Mutational analysis of a nanobody designed against a NimA-like flavoprotein

The target is the nitroimidazole reductase NimA-like FMN-containing flavoprotein of Corynebacterium renale.

Target sequence: MSEVHAILGNMTTSPITELTRAESLDKLRTLNIGRLVVHRSEDIDIFPINYAVDEESDIYIHTTAGDKLFSLTLNPDVLFEVDDFSTTNAWSVIVRGQAAVVEKQADIAHAESLEMRTWIPTPKDTFVRIQPAEVSGRAFTLQK

Starting nanobody, numbered sequentially rather than by an antibody scheme: EVQLVESGGGLVQAGGSLRLSCVASGITISGDSMAWYRQPPGNERDWVATIKDGSTKYADSVKGRFTVSRDNAKNTLYLQMNSLEPEDTATYYCWDSDNVIWGQGTLVTVSS

Here is the predicted structure of the unmutated complex.
């Protein structure tokens, strides 16, 4: 795509950059709150959640919302979204993947080591792991 | 032109130290989320460290040995690498998450 063609196609909008998988996953490492979207029967639910990304780019969620997790046993397909805005830039990353409750003791210890901040003050802790299958990200330069 | 230029790589013996620099031009990195990545020969690019708002995070493999820092006056990101191991051999890349730009890379070779 020529530079002239790209300029003409975007004359009235802010520049949008498509991020690679690696760049998108890096964006996730910069924050700790996102949105988990799950499919429940004929409904779609969205939950704000705390998360961390491990060295292998798997996403871990620390939650006490056991009722909300029942849908994962029936449909593990999830979307996970994180975004951020500054005065000059914005970005959004969407992950499509498989979510599962972390059950093995070694995997629980791994999740605990990620130093996630929790906003839910209950004593029951459940970890969910999302294995990213498709990762897409967009970055935007905001107009002054 | 906006660019990130890494320097400070080279050959070092195991147990040694190196300090990598990443100088930004055309942008100001103050306040940006910045990271170091590395690509071992024949492998994918791996995350090493992130700095955002004075907070730092590290991959488990480098925790306690590497320190990321930033000098806003010099518009420069640093990676201090201590107690180097042969497994640290890689091309190291500077990344500015806010501006979506990679550096060109600097090669670090750690000999046993």

All structures and outcomes reflect a prediction model's view of the interface, not laboratory measurements.

Once V100L is introduced, the nanobody is predicted to bind more tightly. This CDR3 position rests against target L19 with either side chain, and the longer leucine may fit that hydrophobic spot better. Elsewhere, binder K57 gains a hydrogen bond to the backbone of target L31, while binder W102 loses its contacts with target E23. The variant becomes the parent, the design on which further mutations are made.

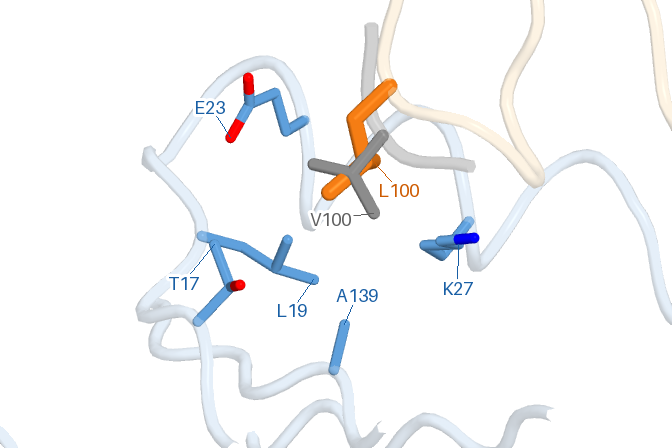
V100L near target T17, L19 and E23, with the old side chain in gray, the new one in orange and target residues in blue. The close-ups each come from a single predicted structure, whose polar contacts are dashed; the description keeps to bonds found in a majority of the models.

Relative to this parent, S97Y+L100I has far worse predicted binding. In the parent's CDR3, S97 hydrogen-bonds to target D26 and, through its backbone, to target K27, while L100 meets target L19. The variant cannot be placed reliably on the target. Crowding by the tyrosine ring is plausible, but this comparison does not separate the two mutations.

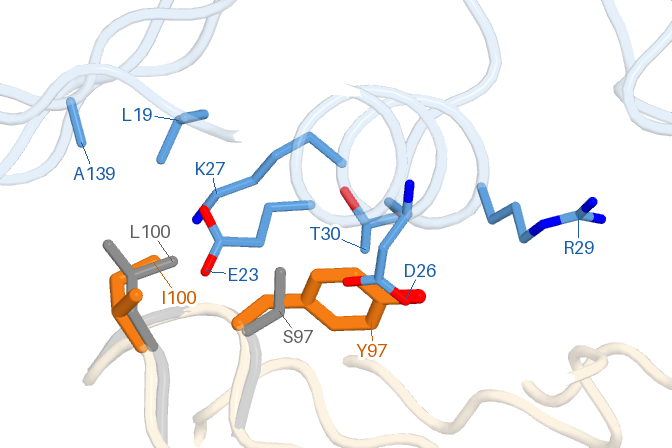
S97Y+L100I laid onto the parent's pose, near target L19, D26 and K27.

Variant T28S+S33T shows a loss in predicted affinity. Of these CDR1 positions, 28 has no stable target contact before or after, and 33 stays against target T30. Binder K52 gives up its packing on target T30 and its salt bridge to target D84, and binder K57 loses its bond to target L31. New hydrogen bonds, from binder K52 to the target T30 backbone and binder W102 to target E23, apparently do not compensate. The added methyl at 33 may displace K52, although T28S could also contribute.

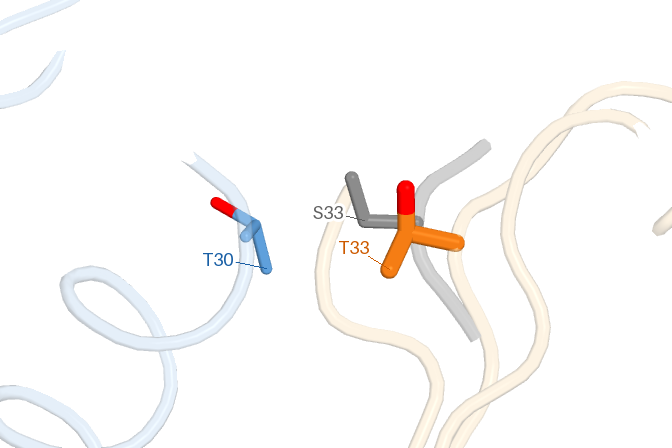
S33T beside target T30.

The K57P+A59D variant is predicted to engage the target far less strongly than the parent, and has no dependable bound structure. In the parent's CDR2, K57 lies against target R29 and hydrogen-bonds to the backbone of R29 and L31, while A59 touches target E55. Proline cannot donate those bonds, and aspartate would bring a negative charge next to E55, so either mutation could be responsible.

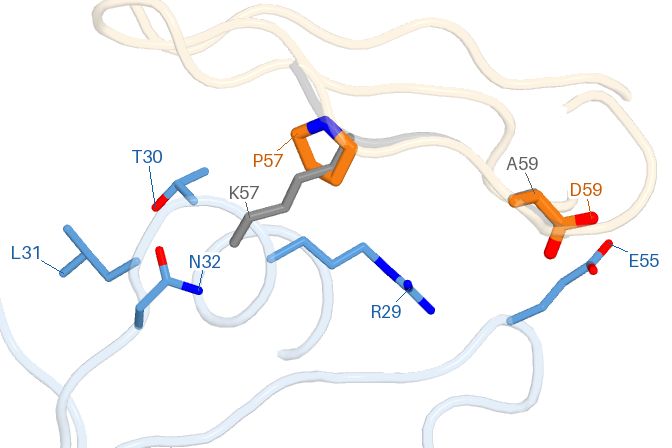
K57P+A59D laid onto the parent's pose, near target R29, L31 and E55.

With S97T in CDR3, the nanobody becomes a far weaker predicted binder. Threonine keeps the hydrogen bonds to target D26 and K27 and adds packing against both. Binder T50 and K52 gain contacts with target T30 and L31, respectively, and binder D98 forms a salt bridge to target K27. Only the packing of binder W95 against target D26 is lost. The extra methyl may disturb W95, but the contacts do not readily explain so large a decline.

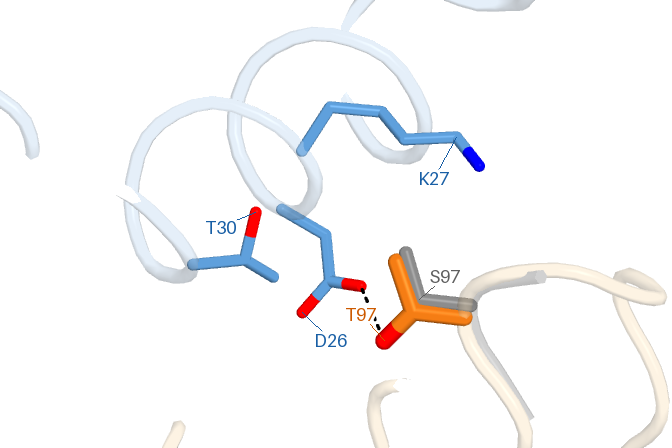
S97T among target D26, K27 and T30.

Compared with the parent, T50I is far worse in modelled binding. The original CDR2 threonine only grazes target R29 and T30, and the isoleucine variant yields no trustworthy complex. The position may need the hydroxyl or lack room for a larger side chain.

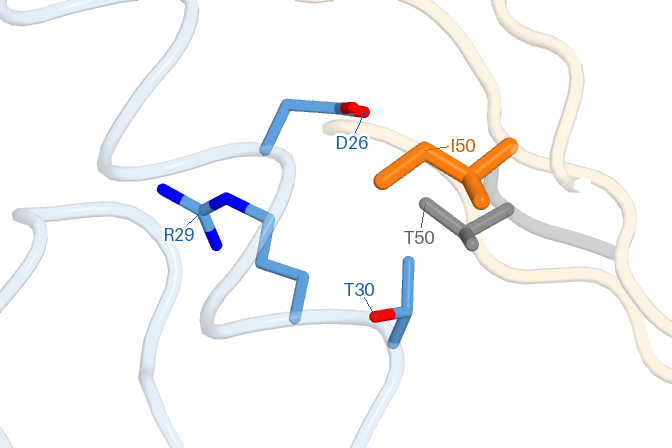
T50I near target D26, R29 and T30.

Variant A59K brings a large loss in computed affinity. The CDR2 alanine sits against target E55, where a lysine could in principle form a salt bridge, yet the variant's placement is uncertain. A close fit may matter more here than complementary charge.

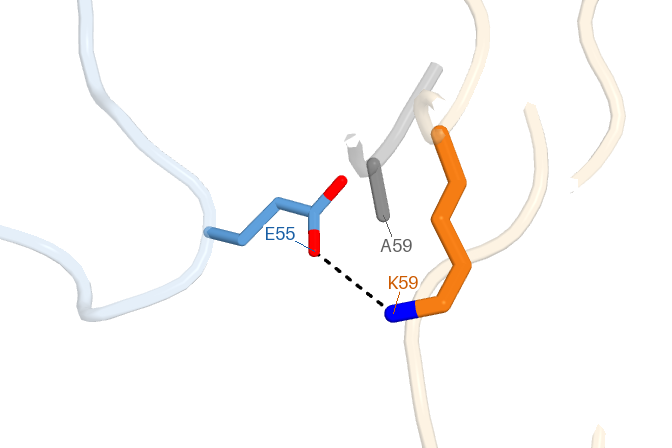
A59K beside target E55.

The A35V variant is expected to bind far less strongly than the parent. A35, in CDR1, makes only marginal contact with target D26, and with valine no reliable binding mode emerges. The two added methyl groups may crowd the site where binder Y37, W95 and S97 hydrogen-bond to that aspartate.

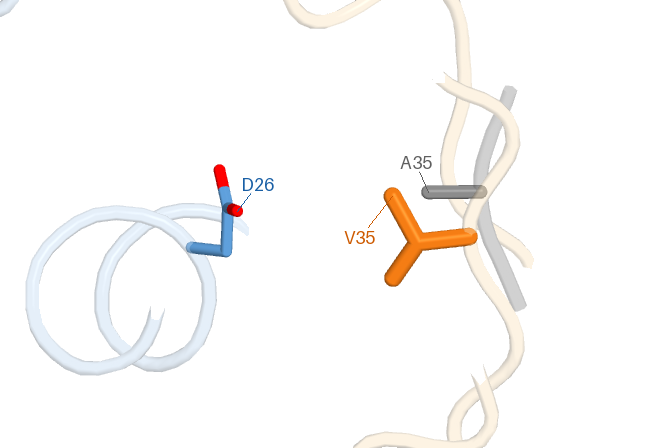
A35V beside target D26.

Once T56M+S97P is introduced, predicted binding becomes far weaker, and the complex is poorly defined. In the parent, T56 of CDR2 merely brushes target E115, whereas S97 bonds to target D26 and K27. Proline removes the hydroxyl and constrains the CDR3 backbone, making it the likelier cause, though its effect is not isolated.

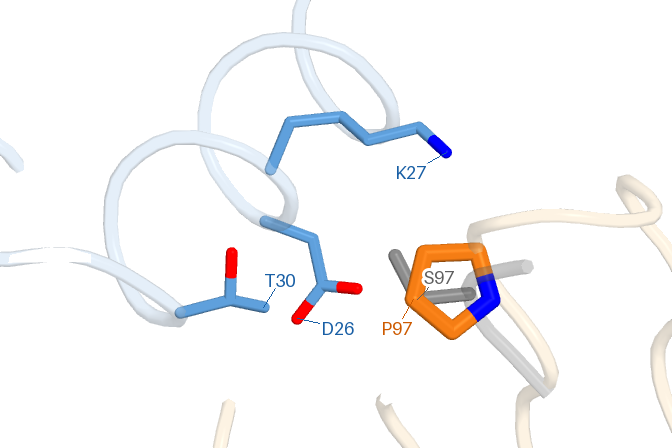
S97P near target D26, K27 and T30.

Set against the parent, T56I is about equivalent in predicted binding and is not kept. The faint contact with target E115 disappears, as do the packing of binder S33 on target T30 and the bonds from binder K57 to the target backbone. Binder W102 gains a hydrogen bond to target E23. Position 56 appears peripheral, though it is unclear why the other losses cost so little.

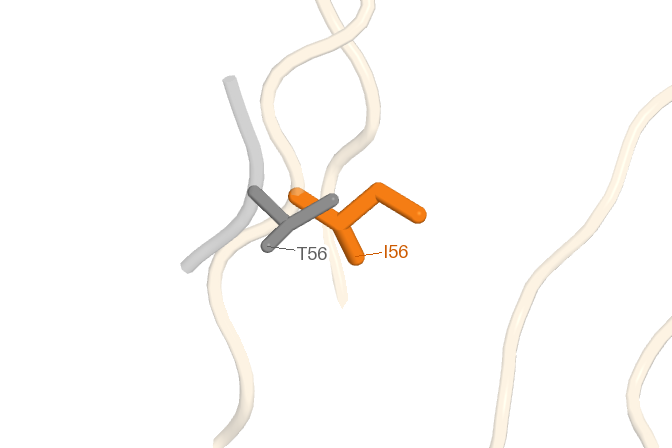
T56I, with no target residue close enough to be drawn.

Variant S97Y shows a large loss in predicted affinity. The serine's bonds to target D26 and K27 give way to an uncertain binding mode, so tyrosine is damaging even without L100I. Together with the threonine result, this suggests that the site has little room for anything beyond serine, even when a hydroxyl is retained.

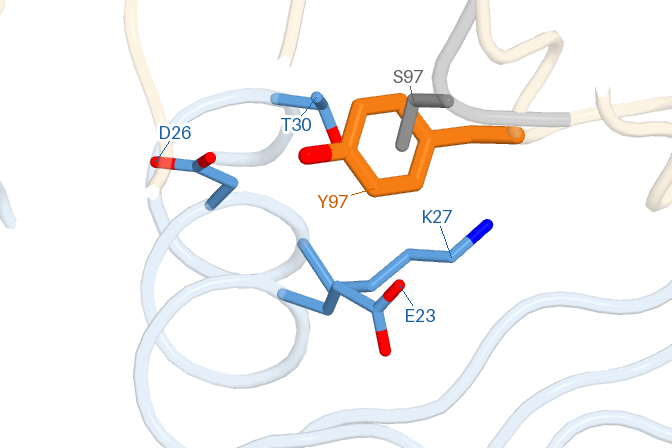
S97Y near target E23, D26, K27 and T30.

The T50D variant is modelled as engaging the target far less strongly than the parent. Threonine lightly touches target R29 and T30, and although aspartate might pair with the arginine, no convincing complex forms. Since isoleucine fares similarly, the position seems to suit a small, polar, uncharged side chain.

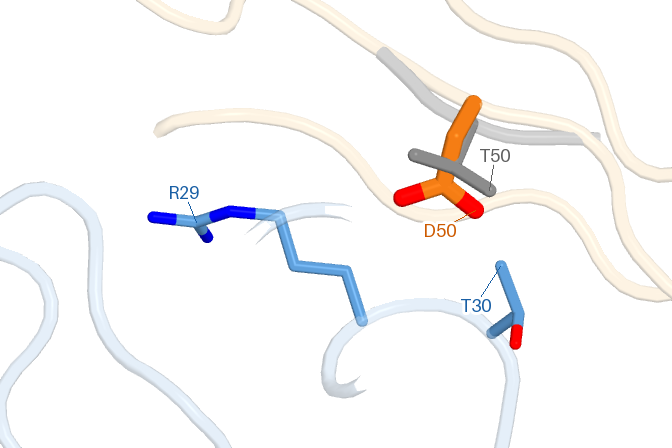
T50D laid onto the parent's pose, beside target R29 and T30.

With S33A+S55N, the nanobody becomes a tighter predicted binder. A33 keeps the CDR1 contact with target T30, while position 55 in CDR2 has no persistent target contact as either residue. Binder T50 now packs against target T30, and binder K52 against target L31. The smaller, nonpolar alanine may let these neighbors settle closer, but an effect of N55 on the loop cannot be excluded. Both mutations join V100L in the new parent.

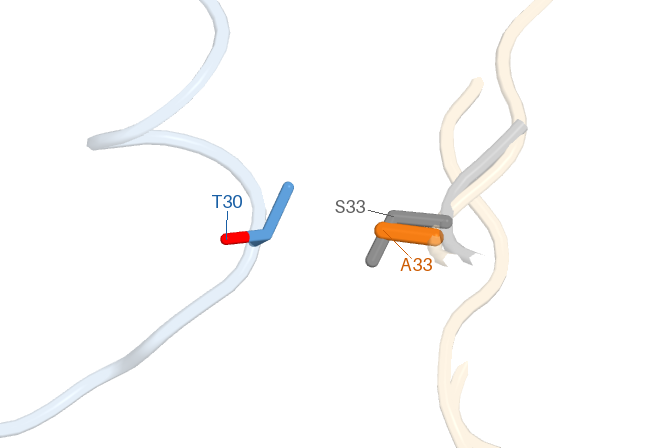
S33A beside target T30.

Relative to the new parent, G31D leaves predicted binding about the same. Neither glycine nor aspartate at this CDR1 position makes a lasting contact with the target, and no other contacts change, consistent with a site outside the interface. The mutation is not carried forward.

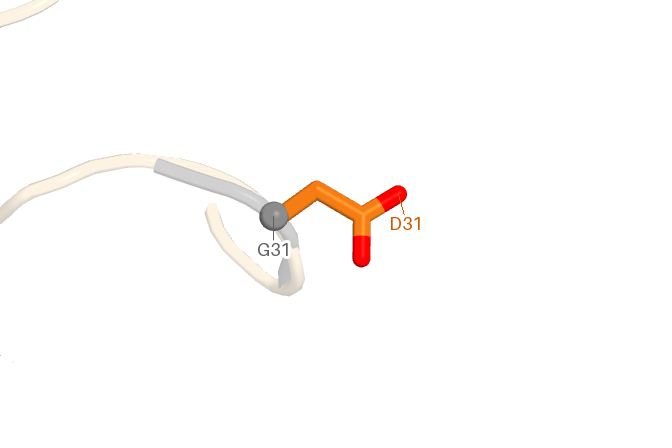
G31D, with no target residue near enough to be shown.

Variant D98E gives a large loss in computed affinity. Both acidic side chains make only glancing contact from CDR3 to target K27, but binder T50 loses its packing against target T30. The longer side chain may shift how the nanobody sits, although this small change in contacts hardly accounts for the size of the effect.

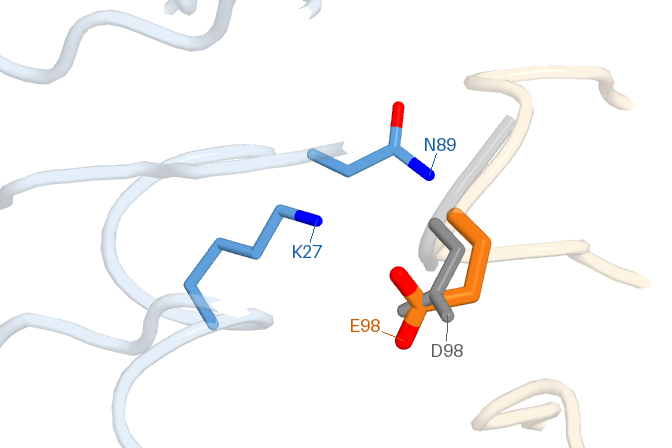
D98E near target K27 and N89.

The K57T+L100F variant is predicted to bind far less strongly than the parent and cannot be positioned with confidence. In the parent, K57 rests on target R29 and hydrogen-bonds to target N32 and the backbone of R29 and L31. Threonine is probably too short to do the same, and phenylalanine may be too bulky where L100 meets target L19. Their separate effects are unknown.

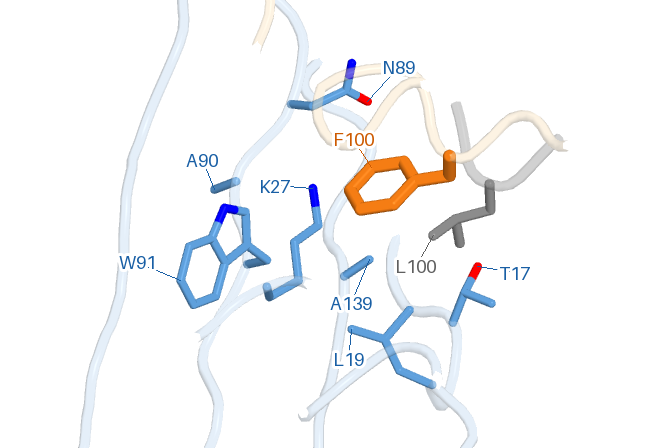
L100F near target T17, L19, K27 and W91.

Once A59D is introduced alone, predicted binding becomes far weaker. The alanine's contact with target E55 is replaced by an unreliable placement, even with binder K57 intact. Charge repulsion may contribute, but lysine is also strongly disfavored here, so limited space or intolerance of either charge is the more consistent explanation.

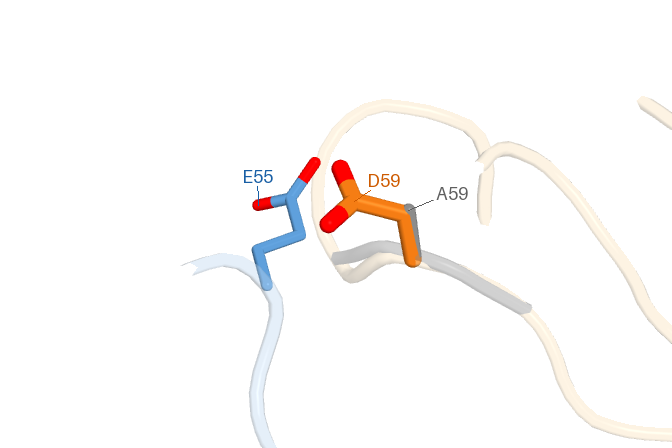
A59D laid onto the parent's pose, beside target E55.

The best design overall is S33A+S55N+V100L, which has a confidently modelled interface and far better predicted binding than the starting nanobody.

Final sequence: EVQLVESGGGLVQAGGSLRLSCVASGITISGDAMAWYRQPPGNERDWVATIKDGNTKYADSVKGRFTVSRDNAKNTLYLQMNSLEPEDTATYYCWDSDNLIWGQGTLVTVSS

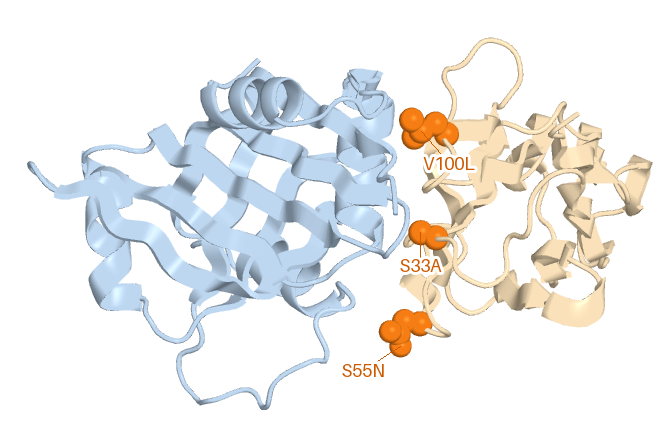
The final complex, with the target in pale blue, the binder in pale orange and the side chains changed by S33A+S55N+V100L as orange spheres.

The predictions favor a binder that fits closely around the target's helical residues from E23 to T30. Binder Y37, W95 and S97 hydrogen-bond to target D26, and binder W47 and W95 lie against target R29 and E23, respectively. The role of these aromatic residues is inferred from contacts alone, since none is mutated. Target T30 is best met by small binder side chains, with threonine at 50 and alanine at 33, the latter tested only alongside N55.

Around this center, the favored design uses longer side chains. Binder K52 reaches target T30 and L31 and pairs with target D84, binder K57 donates hydrogen bonds to target N32 and the nearby backbone, and leucine at binder position 100 is preferred to valine against target L19.

The predictions disfavor added bulk at binder A35, A59 and S97, either charge at 59, isoleucine or aspartate at 50, and lengthening D98 to glutamate. G31D and T56I are tolerated without benefit. A light contact with this target does not imply spare room, and a nearby opposite charge is not reason enough to replace a small residue.